Designing a minibinder for a PadR family transcriptional regulator

The target is a PadR family transcriptional regulator from Natrialbaceae.

Target sequence: MEQRELASLAILGILAEKERATVKTVHEKLRHNFGRYWGASTGILVPTVNQLNDDGYVKTTDSTTQAATYKITDEGRNHLQSLLTKPIEDVSHPSFRAHLMMKLGFLHHLSIDGQQAEIRALKDQLKTAREELRTIDAAHESEVDDRERVGYRQELIDLRVRILDTFLEWLDAIEPSQPLEQ

Starting binder sequence: SSLMDRLSKPQQARLFMILFALYEGDLDEVEEYFNSDDFSDDEREMLAELIAKVTGTSVEDVLSQ

Backbone model:
């Protein structure tokens, strides 16, 4: 997912929660929830809000105020849904962490079924990545005296497997359960 | 895990930002999020224990950065 699309997801996610806000307020909320990823200024957010407005996903609220306020439109809510369901790139892709963070941070805007589907798809993606790492690890163990030849590469593979295991455990814990039977 | 039981949902998301920064080797980002005001001292100590276990370093080294 490109940085402009990530900004679109983030802006629409905040505006779906606050109903209306300035770009400054959106930036403050993003900094509070996601830390310094969005930088110290409204940088990419201003041109992105302008593009969202041009596309009909947000609109200015009519007022005489100095700072424009924006609200999400019905089309913008549908676009937020489509952005939230966009598949995350492979774990090696430069946008992986940022896309993961934005998807999980705003996932509650999807239906429960949608949240379950996205969490399960992410779990499958991480399990595949873990299996690939385990295949590399098994190949190294079959070699005589592999540790002296490869140095710390086995430790790096093991580190990544442990991180994926921890993340998979967390995803299991946060996945929405089915409603109680009626 | 007991760490997950203590953390709020926003804190859990920040934990995963830290873990994936480690996965990518972005130690500056790890340090920034680890030292943020989002974690209590007890939570930060538990997080340091996890990071030390995963990286093969000591809790003292993680806490000193």
């Amino acid at each position: 997912m490109e940085q402009r699309e990530l900004a679109s997801l983030a802006i629409l996610g905040i505006l779906a929660e606050k109903e209306r806000a300035t770009v400054k307020t959106v930036h403050e909320k993003l900094r509070h929830n996601f830390g310094r990823y969005w930088g110290a200024s409204t940088g990419i957010l201003v041109p992105t809000v302008n593009q969202l407005n041009d596309d009909g996903y947000v609109k200015t609220t009519d007022s005489t105020t100095q700072a424009a306020t924006y609200k999400i439109t019905d089309e913008g809510r549908n676009h937020l849904q489509s952005l939230l369901t966009k598949p995350i790139e492979d774990v090696s892709h430069p946008s992986f962490r940022a896309h993961l963070m934005m998807k999980l941070g705003f996932l509650h805007h999807l239906s429960i079924d949608g949240q379950q589907a996205e969490i399960r798809a992410l779990k499958d993606q991480l399990k595949t990545a873990r299996e690939e790492l385990r295949t590399i690890d098994a190949a190294h163990e079959s070699e005589v005296d592999d540790r002296e030849r490869v140095g710390y590469r086995q430790e790096l593979i093991d580190l990544r497997v442990r991180i994926l295991d921890t993340f998979l455990e967390w995803l299991d814990a946060i996945e929405p359960s089915q409603p109680l039977e009626q | 895990s007991s760490l997950m039981d203590r953390l709020s949902k926003p804190q859990q998301a920040r934990l995963f930002m830290i873990l994936f920064a480690l996965y990518e080797g972005d130690l500056d980002e790890v340090e920034e999020y680890f030292n943020s005001d989002d974690f209590s001292d007890d939570e930060r100590e538990m997080l340091a224990e996890l990071i030390a276990k995963v990286t093969g370093t000591s809790v003292e080294d993680v806490l000193s950065q």

All structures and binding effects here are computed, not measured, and may be mistaken.

1. Judge the E29R/E32S mutant: does predicted binding to the target drop? No, it holds about steady. Both replacements remove an acid from the binder's third helix, but neither the starting design nor the mutant can be placed reliably on the target, so there are no contacts to compare. The starting design remains the incumbent.

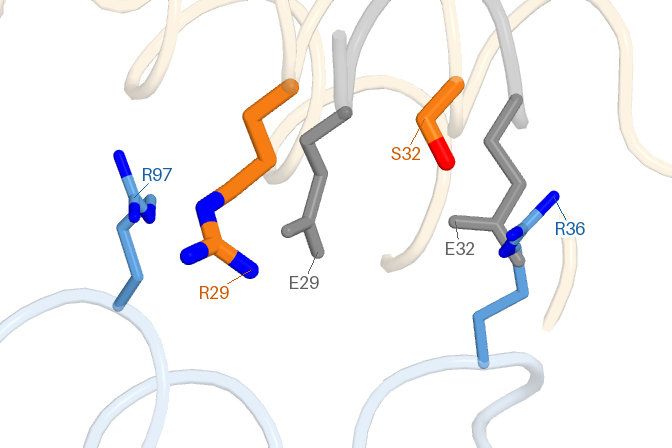
E29R and E32S with target R36 and R97, showing old side chains in gray, new ones in orange and target residues in blue. Here and below, any dashes link polar atoms that lie close in one sampled model; some don't hold up in repeat predictions, and the text doesn't count them.

2. Is the L15P mutant likely to gain or lose affinity for the target? Likely to gain, by a large margin. The binder now settles into a credible pose, although P15, in its second helix, makes no consistent contact with the target, so direct contacts do not explain the gain. Proline restricts the backbone and may reshape how this helix presents its other side chains. L15P is carried forward as the incumbent.

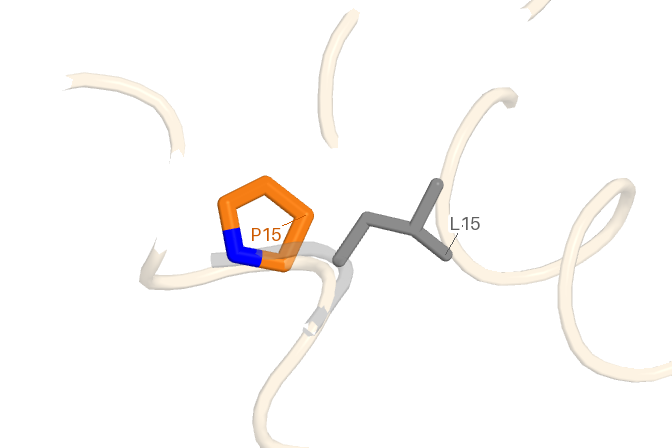
L15P, with no target residue near enough to be drawn.

3. Could you say whether F39H is likely to hurt the interaction with the target? No, it probably stays about the same. Neither phenylalanine nor histidine at this binder loop position stays in touch with the target. Elsewhere, binder Y33 stops resting against target Y37 at no evident cost, suggesting that this contact is dispensable. The incumbent stands.

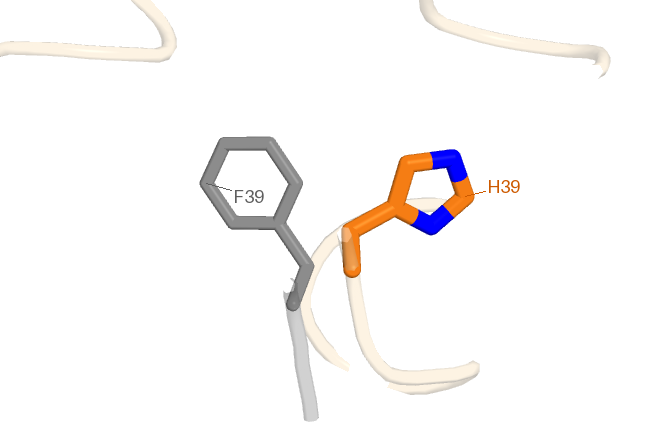
F39H, with no target residue within drawing range.

4. Does E29I hurt the binder's predicted binding? Yes, it hurts badly. In the incumbent, binder E29 forms a salt bridge with target R97 and a hydrogen bond with target Y37. Isoleucine can make neither and only grazes both residues. Since this replacement comes alone, it is good evidence that this part of the target favors a carboxylate over a hydrocarbon. The mutant is dropped.

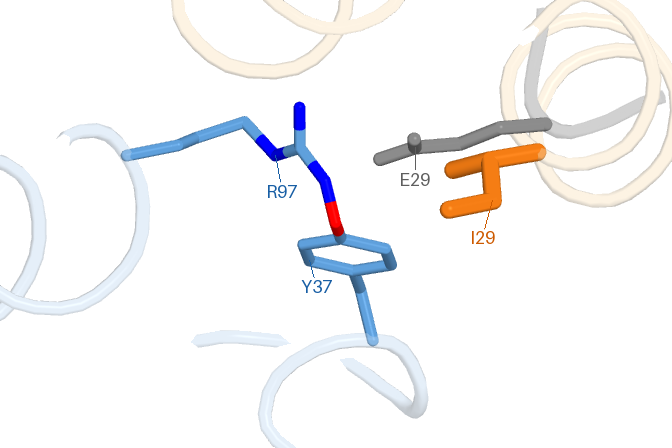
E29I beside target Y37 and R97.

5. Judge the P10N/E24P mutant: does modelled binding drop? Yes, steeply, and no reliable pose remains. In the incumbent's second helix, P10 lies against target L104 and I174, while E24 only skims target V91, S92 and R160. Asparagine may suit the hydrophobic patch poorly, and proline at position 24 may distort the helix, but the two effects cannot be separated. Neither replacement is kept.

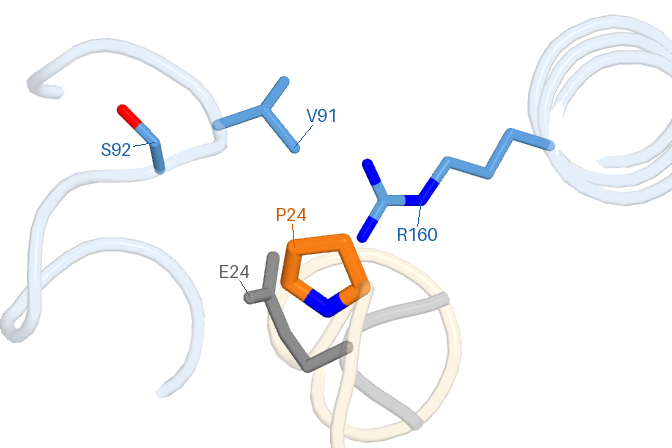
E24P near target V91, S92 and R160, with the mutant laid onto the earlier design's pose.

6. Is the L19A/Y23Q mutant likely to gain or lose affinity? Likely to lose a great deal, along with any dependable pose. Binder L19 had rested on target T166. Binder Y23 had nestled among target V91, R160, I163 and L164, with a backbone hydrogen bond to R160. Both replacements strip nonpolar surface from the same face of the second helix, a plausible cause, though either could dominate. The incumbent stays.

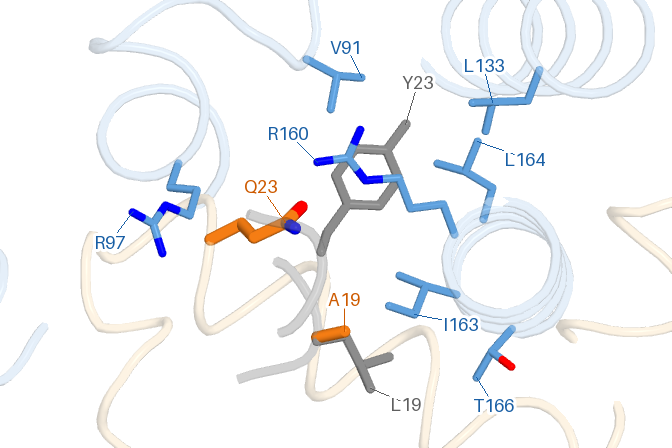
L19A and Y23Q, laid onto the earlier design's pose, among target residues including V91, R160, I163, L164 and T166.

7. Would you expect T55E to hurt the interaction? Yes, it likely hurts severely. T55, in the binder's fourth helix, only brushes target L159 and R162; glutamate brushes L159 alone and forms no salt bridge with the arginine. Binder V54 even gains contact with target T166. These small shifts do not account for so large a loss, though a charge beside the leucine may be unwelcome. T55 is retained.

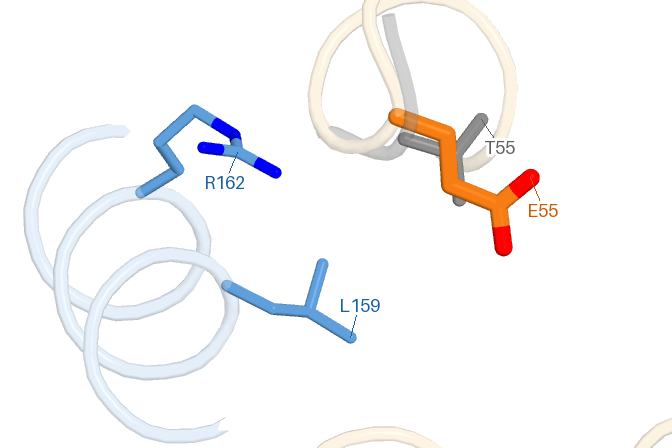
T55E next to target L159 and R162.

8. Does Q12E/E29S hurt predicted binding? Yes, it plainly does. Binder position 12 has only a glancing contact with target W170 before and after, but S29 loses the bonds to target Y37 and R97. Binder D26 picks up a salt bridge with R97, and binder Y23 and V54 gain packing, while binder L22 leaves target I163. The result fits a need for E29, although Q12E may contribute. The incumbent is unchanged.

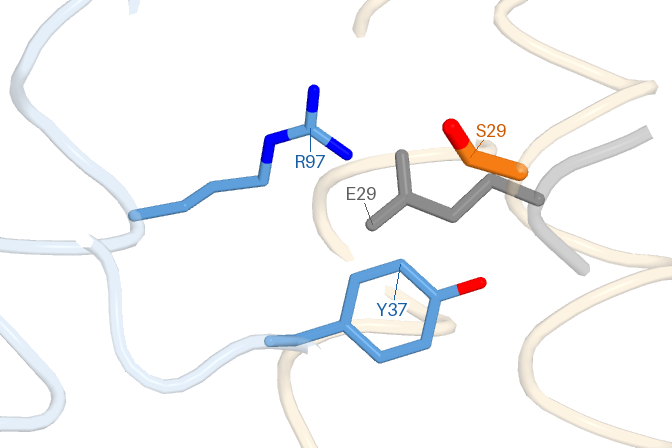
E29S with target Y37 and R97.

9. Judge the Q11R/E29Q mutant: does computed binding drop? Yes, it clearly drops. Binder Q11 had a hydrogen bond to target H108, whereas arginine finds no lasting partner. Q29 keeps roughly the shape of glutamate but not its charge, and both bonds at that position disappear. Binder E24 takes up a salt bridge with target R97, and binder L22 again slips off target I163. Either replacement could be responsible, and both are discarded.

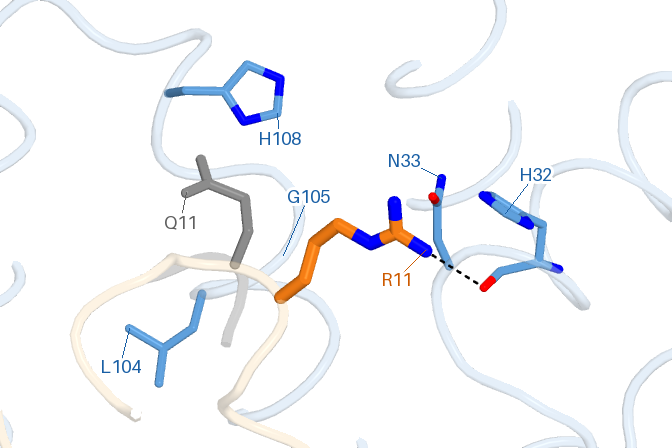
Q11R near target H32, N33, L104, G105 and H108.

10. Is the F16L mutant likely to gain or lose affinity? Likely neither; affinity probably holds. Binder F16, in the second helix, lies against target T166, F167 and W170. Leucine keeps the contacts with the aromatic residues but gives up T166, as does binder K53. A phenyl ring therefore seems unnecessary here, provided the side chain still reaches F167 and W170. The incumbent is kept.

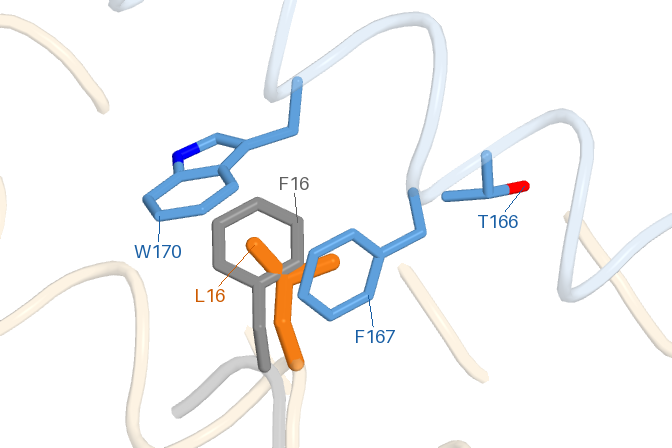
F16L against target T166, F167 and W170.

11. Could you say whether F20W/L22Y is likely to hurt the interaction? Yes, it likely hurts a great deal. Binder F20 sits among target V91, F96, R97 and F167, and tryptophan keeps these neighbors while also reaching L126 and L164. However, binder L22 had fitted against target L159 and I163, which tyrosine scarcely meets. Binder Y23 and Y33 also lose packing, though binder E24 pairs with R97. The added bulk may push the helix out of place, with either ring to blame. Neither is adopted.

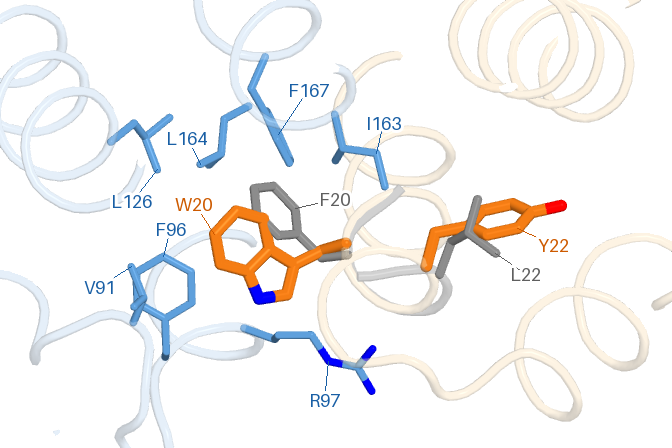
F20W and L22Y among target V91, F96, R97, L126, I163, L164 and F167.

12. Does F20Y hurt the binder's modelled binding? Yes, it hurts greatly. Tyrosine still lies against target F96, R97 and F167 but loses V91. The only chemical difference is a hydroxyl group, which gains no hydrogen bond to the target. The likely inference is that this largely hydrophobic pocket tolerates extra length or polarity poorly. F20 stays in the incumbent.

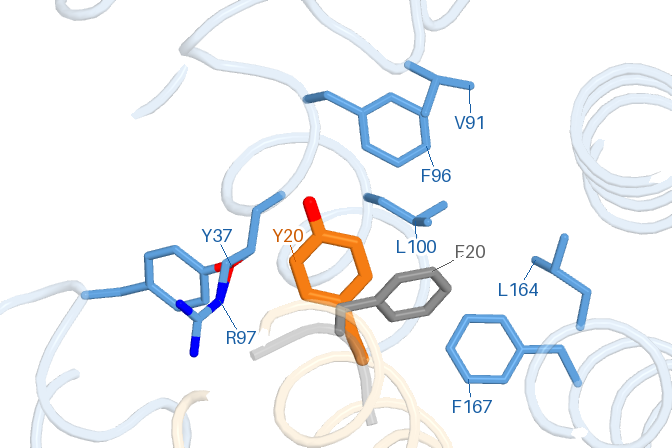
F20Y surrounded by target residues including V91, F96, R97 and F167.

13. Judge the E32Q mutant: does predicted binding drop? No, it holds roughly steady. Binder E32 lies along target R36 and forms a salt bridge with it, while glutamine hardly reaches it. Meanwhile, binder M17 gains a backbone hydrogen bond with target Y37, and binder Y23 meets target L133. These gains may compensate, or the bridge to this loop arginine may simply be worth little. The incumbent remains.

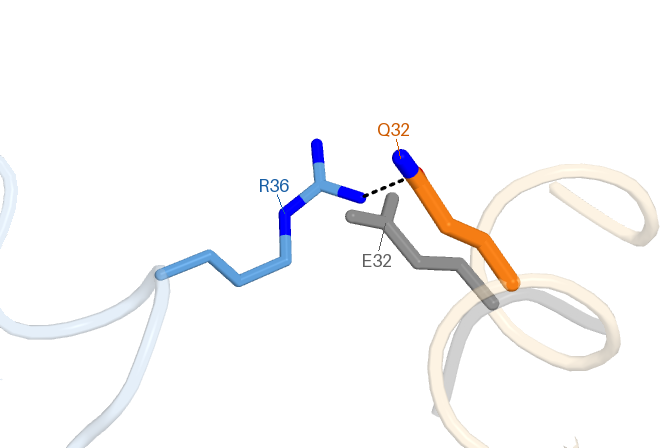
E32Q beside target R36.

14. Is the P10V/F20H mutant likely to gain or lose affinity? Likely to lose, by a clear margin. Binder V10 fails to keep proline's contacts with target L104 and I174. Binder H20 stays against target F96 and R97 and adds a hydrogen bond to R97, but lets go of V91 and F167. Binder V54 also shifts from target L159 and R162 to T166, and binder S8 meets target A173. Lost hydrophobic packing may outweigh these gains, though neither replacement is isolated. The mutant is set aside.

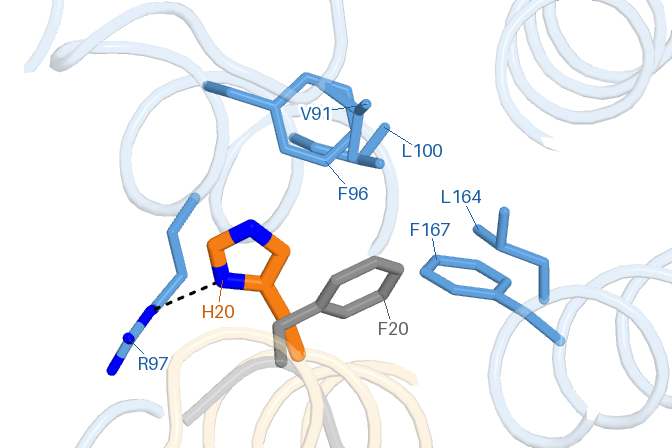
F20H with target V91, F96, R97, L100, L164 and F167.

15. Would you expect L7M/L19E to hurt the interaction? Yes, it likely hurts severely, and the pose becomes uncertain. In the incumbent, loop residue L7 has a backbone hydrogen bond with target W170, and L19 leans on target T166. Methionine is a fairly mild change, whereas glutamate puts a charge on the packing face. That makes L19E the likelier cause, in keeping with the L19A pair, but it is not tested alone. The incumbent stands.

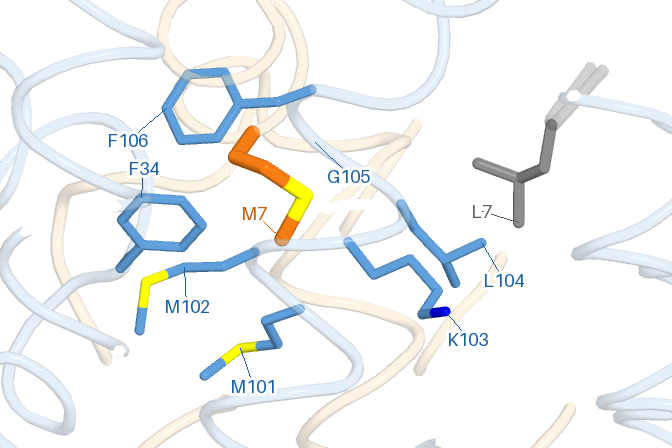
L7M, laid onto the earlier design's pose, near target F34 and the stretch from M101 to F106.

16. Does Y23R/E29R hurt predicted binding? Yes, it hurts badly, leaving no trustworthy pose. Binder Y23 gives up the ring that lay among target V91, R160, I163 and L164, and binder E29 gives up the charge that paired with target R97. Each new arginine would face a target arginine, so repulsion is plausible at both sites. E29R looked harmless in the first mutant, but there was no reliable pose to lose then. Neither replacement is kept.

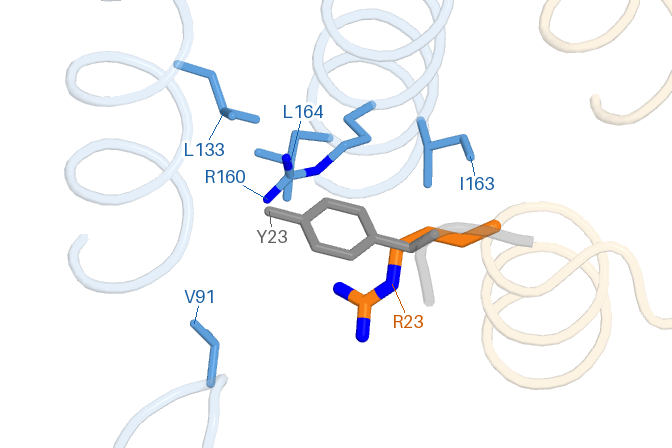
Y23R near target V91, L133, R160, I163 and L164.

17. Judge the F16H/Y33F mutant: does modelled binding drop? No, it clearly climbs. Binder H16 keeps contact with target F167 and W170 and loses T166, much as leucine did. Binder F33, in the third helix, no longer holds the tyrosine's contact with target Y37. Histidine may suit the neighboring aromatic rings, or F33 may help the binder's own fold, but the contacts do not explain the gain and neither replacement can claim it alone. Both join L15P in the new incumbent.

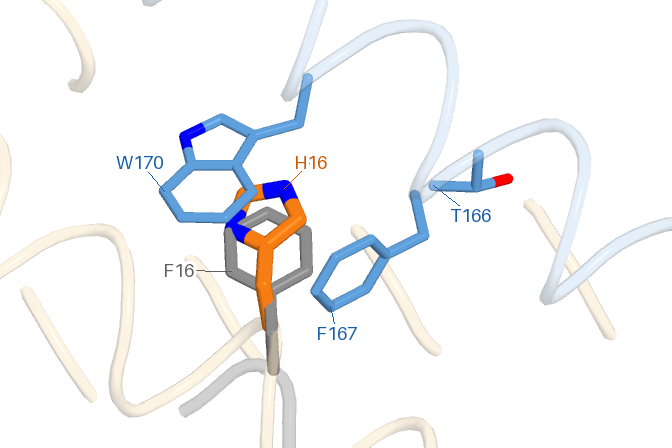
F16H against target T166, F167 and W170.

18. Is the K9L mutant likely to gain or lose affinity? Likely neither; affinity probably holds. Binder K9 lies against target I174 and forms a hydrogen bond to its backbone. Leucine gives up that bond, keeps the packing and adds target W170. Binder A13 and R14 meet target M101, and binder M4 meets target A173, while binder F20 loses target L100. The exchange appears to be about even, so the incumbent keeps K9.

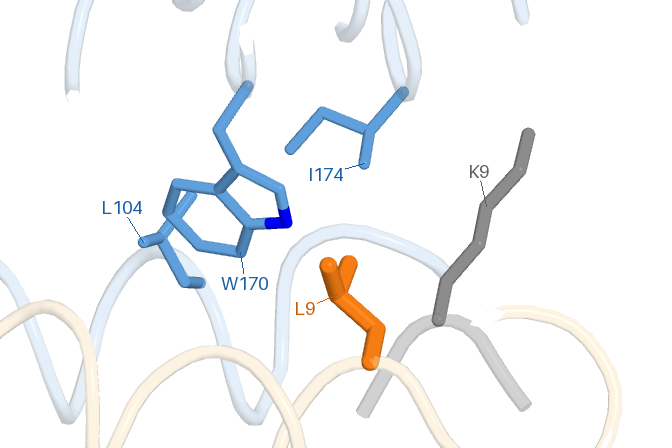
K9L near target L104, W170 and I174.

The best design overall is L15P/F16H/Y33F, which has a confidently modelled interface and is predicted to bind far better than the starting design.

Final binder sequence: SSLMDRLSKPQQARPHMILFALYEGDLDEVEEFFNSDDFSDDEREMLAELIAKVTGTSVEDVLSQ

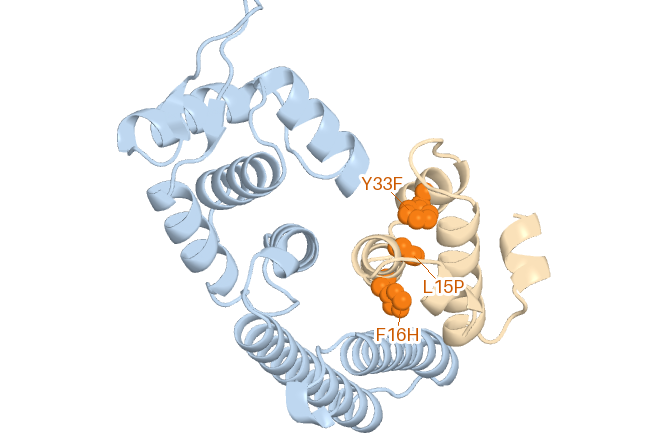
The whole final complex, with the target in pale blue, the binder in pale orange and side chains that differ from the start as orange spheres.

The predictions favor a binder whose second helix lays a largely hydrophobic face on the target. Position 20 prefers phenylalanine, which in the final design sits among target F96, R97, L100, L164 and F167. Binder M17 covers target L100, M101 and F167, L19 rests on T166, L22 on I163, and Y23 on R160, I163 and L164. Large nonpolar or aromatic side chains appear to suit these positions, although 19, 22 and 23 are changed only in pairs and 17 is untested. Binder M4, Q12, A13 and H16 gather around target W170, with leucine or phenylalanine also workable at 16 and leucine at 9. In the fourth helix, V54 lies against target L159, R162 and I163, and K53 pairs with target E169.

The predictions also favor glutamate at binder position 29, opposite target R97, whereas the bridge from binder E32 to target R36 appears optional. Proline at 15 brings the decisive gain without steadily touching the target, and H16 with F33 adds to it. The models argue against removing the charge at 29, making position 20 larger or more polar, and placing glutamate at 55. With less certainty, they also disfavor replacing P10, putting proline at 24, enlarging L22, and using small or polar side chains at 19 and 23.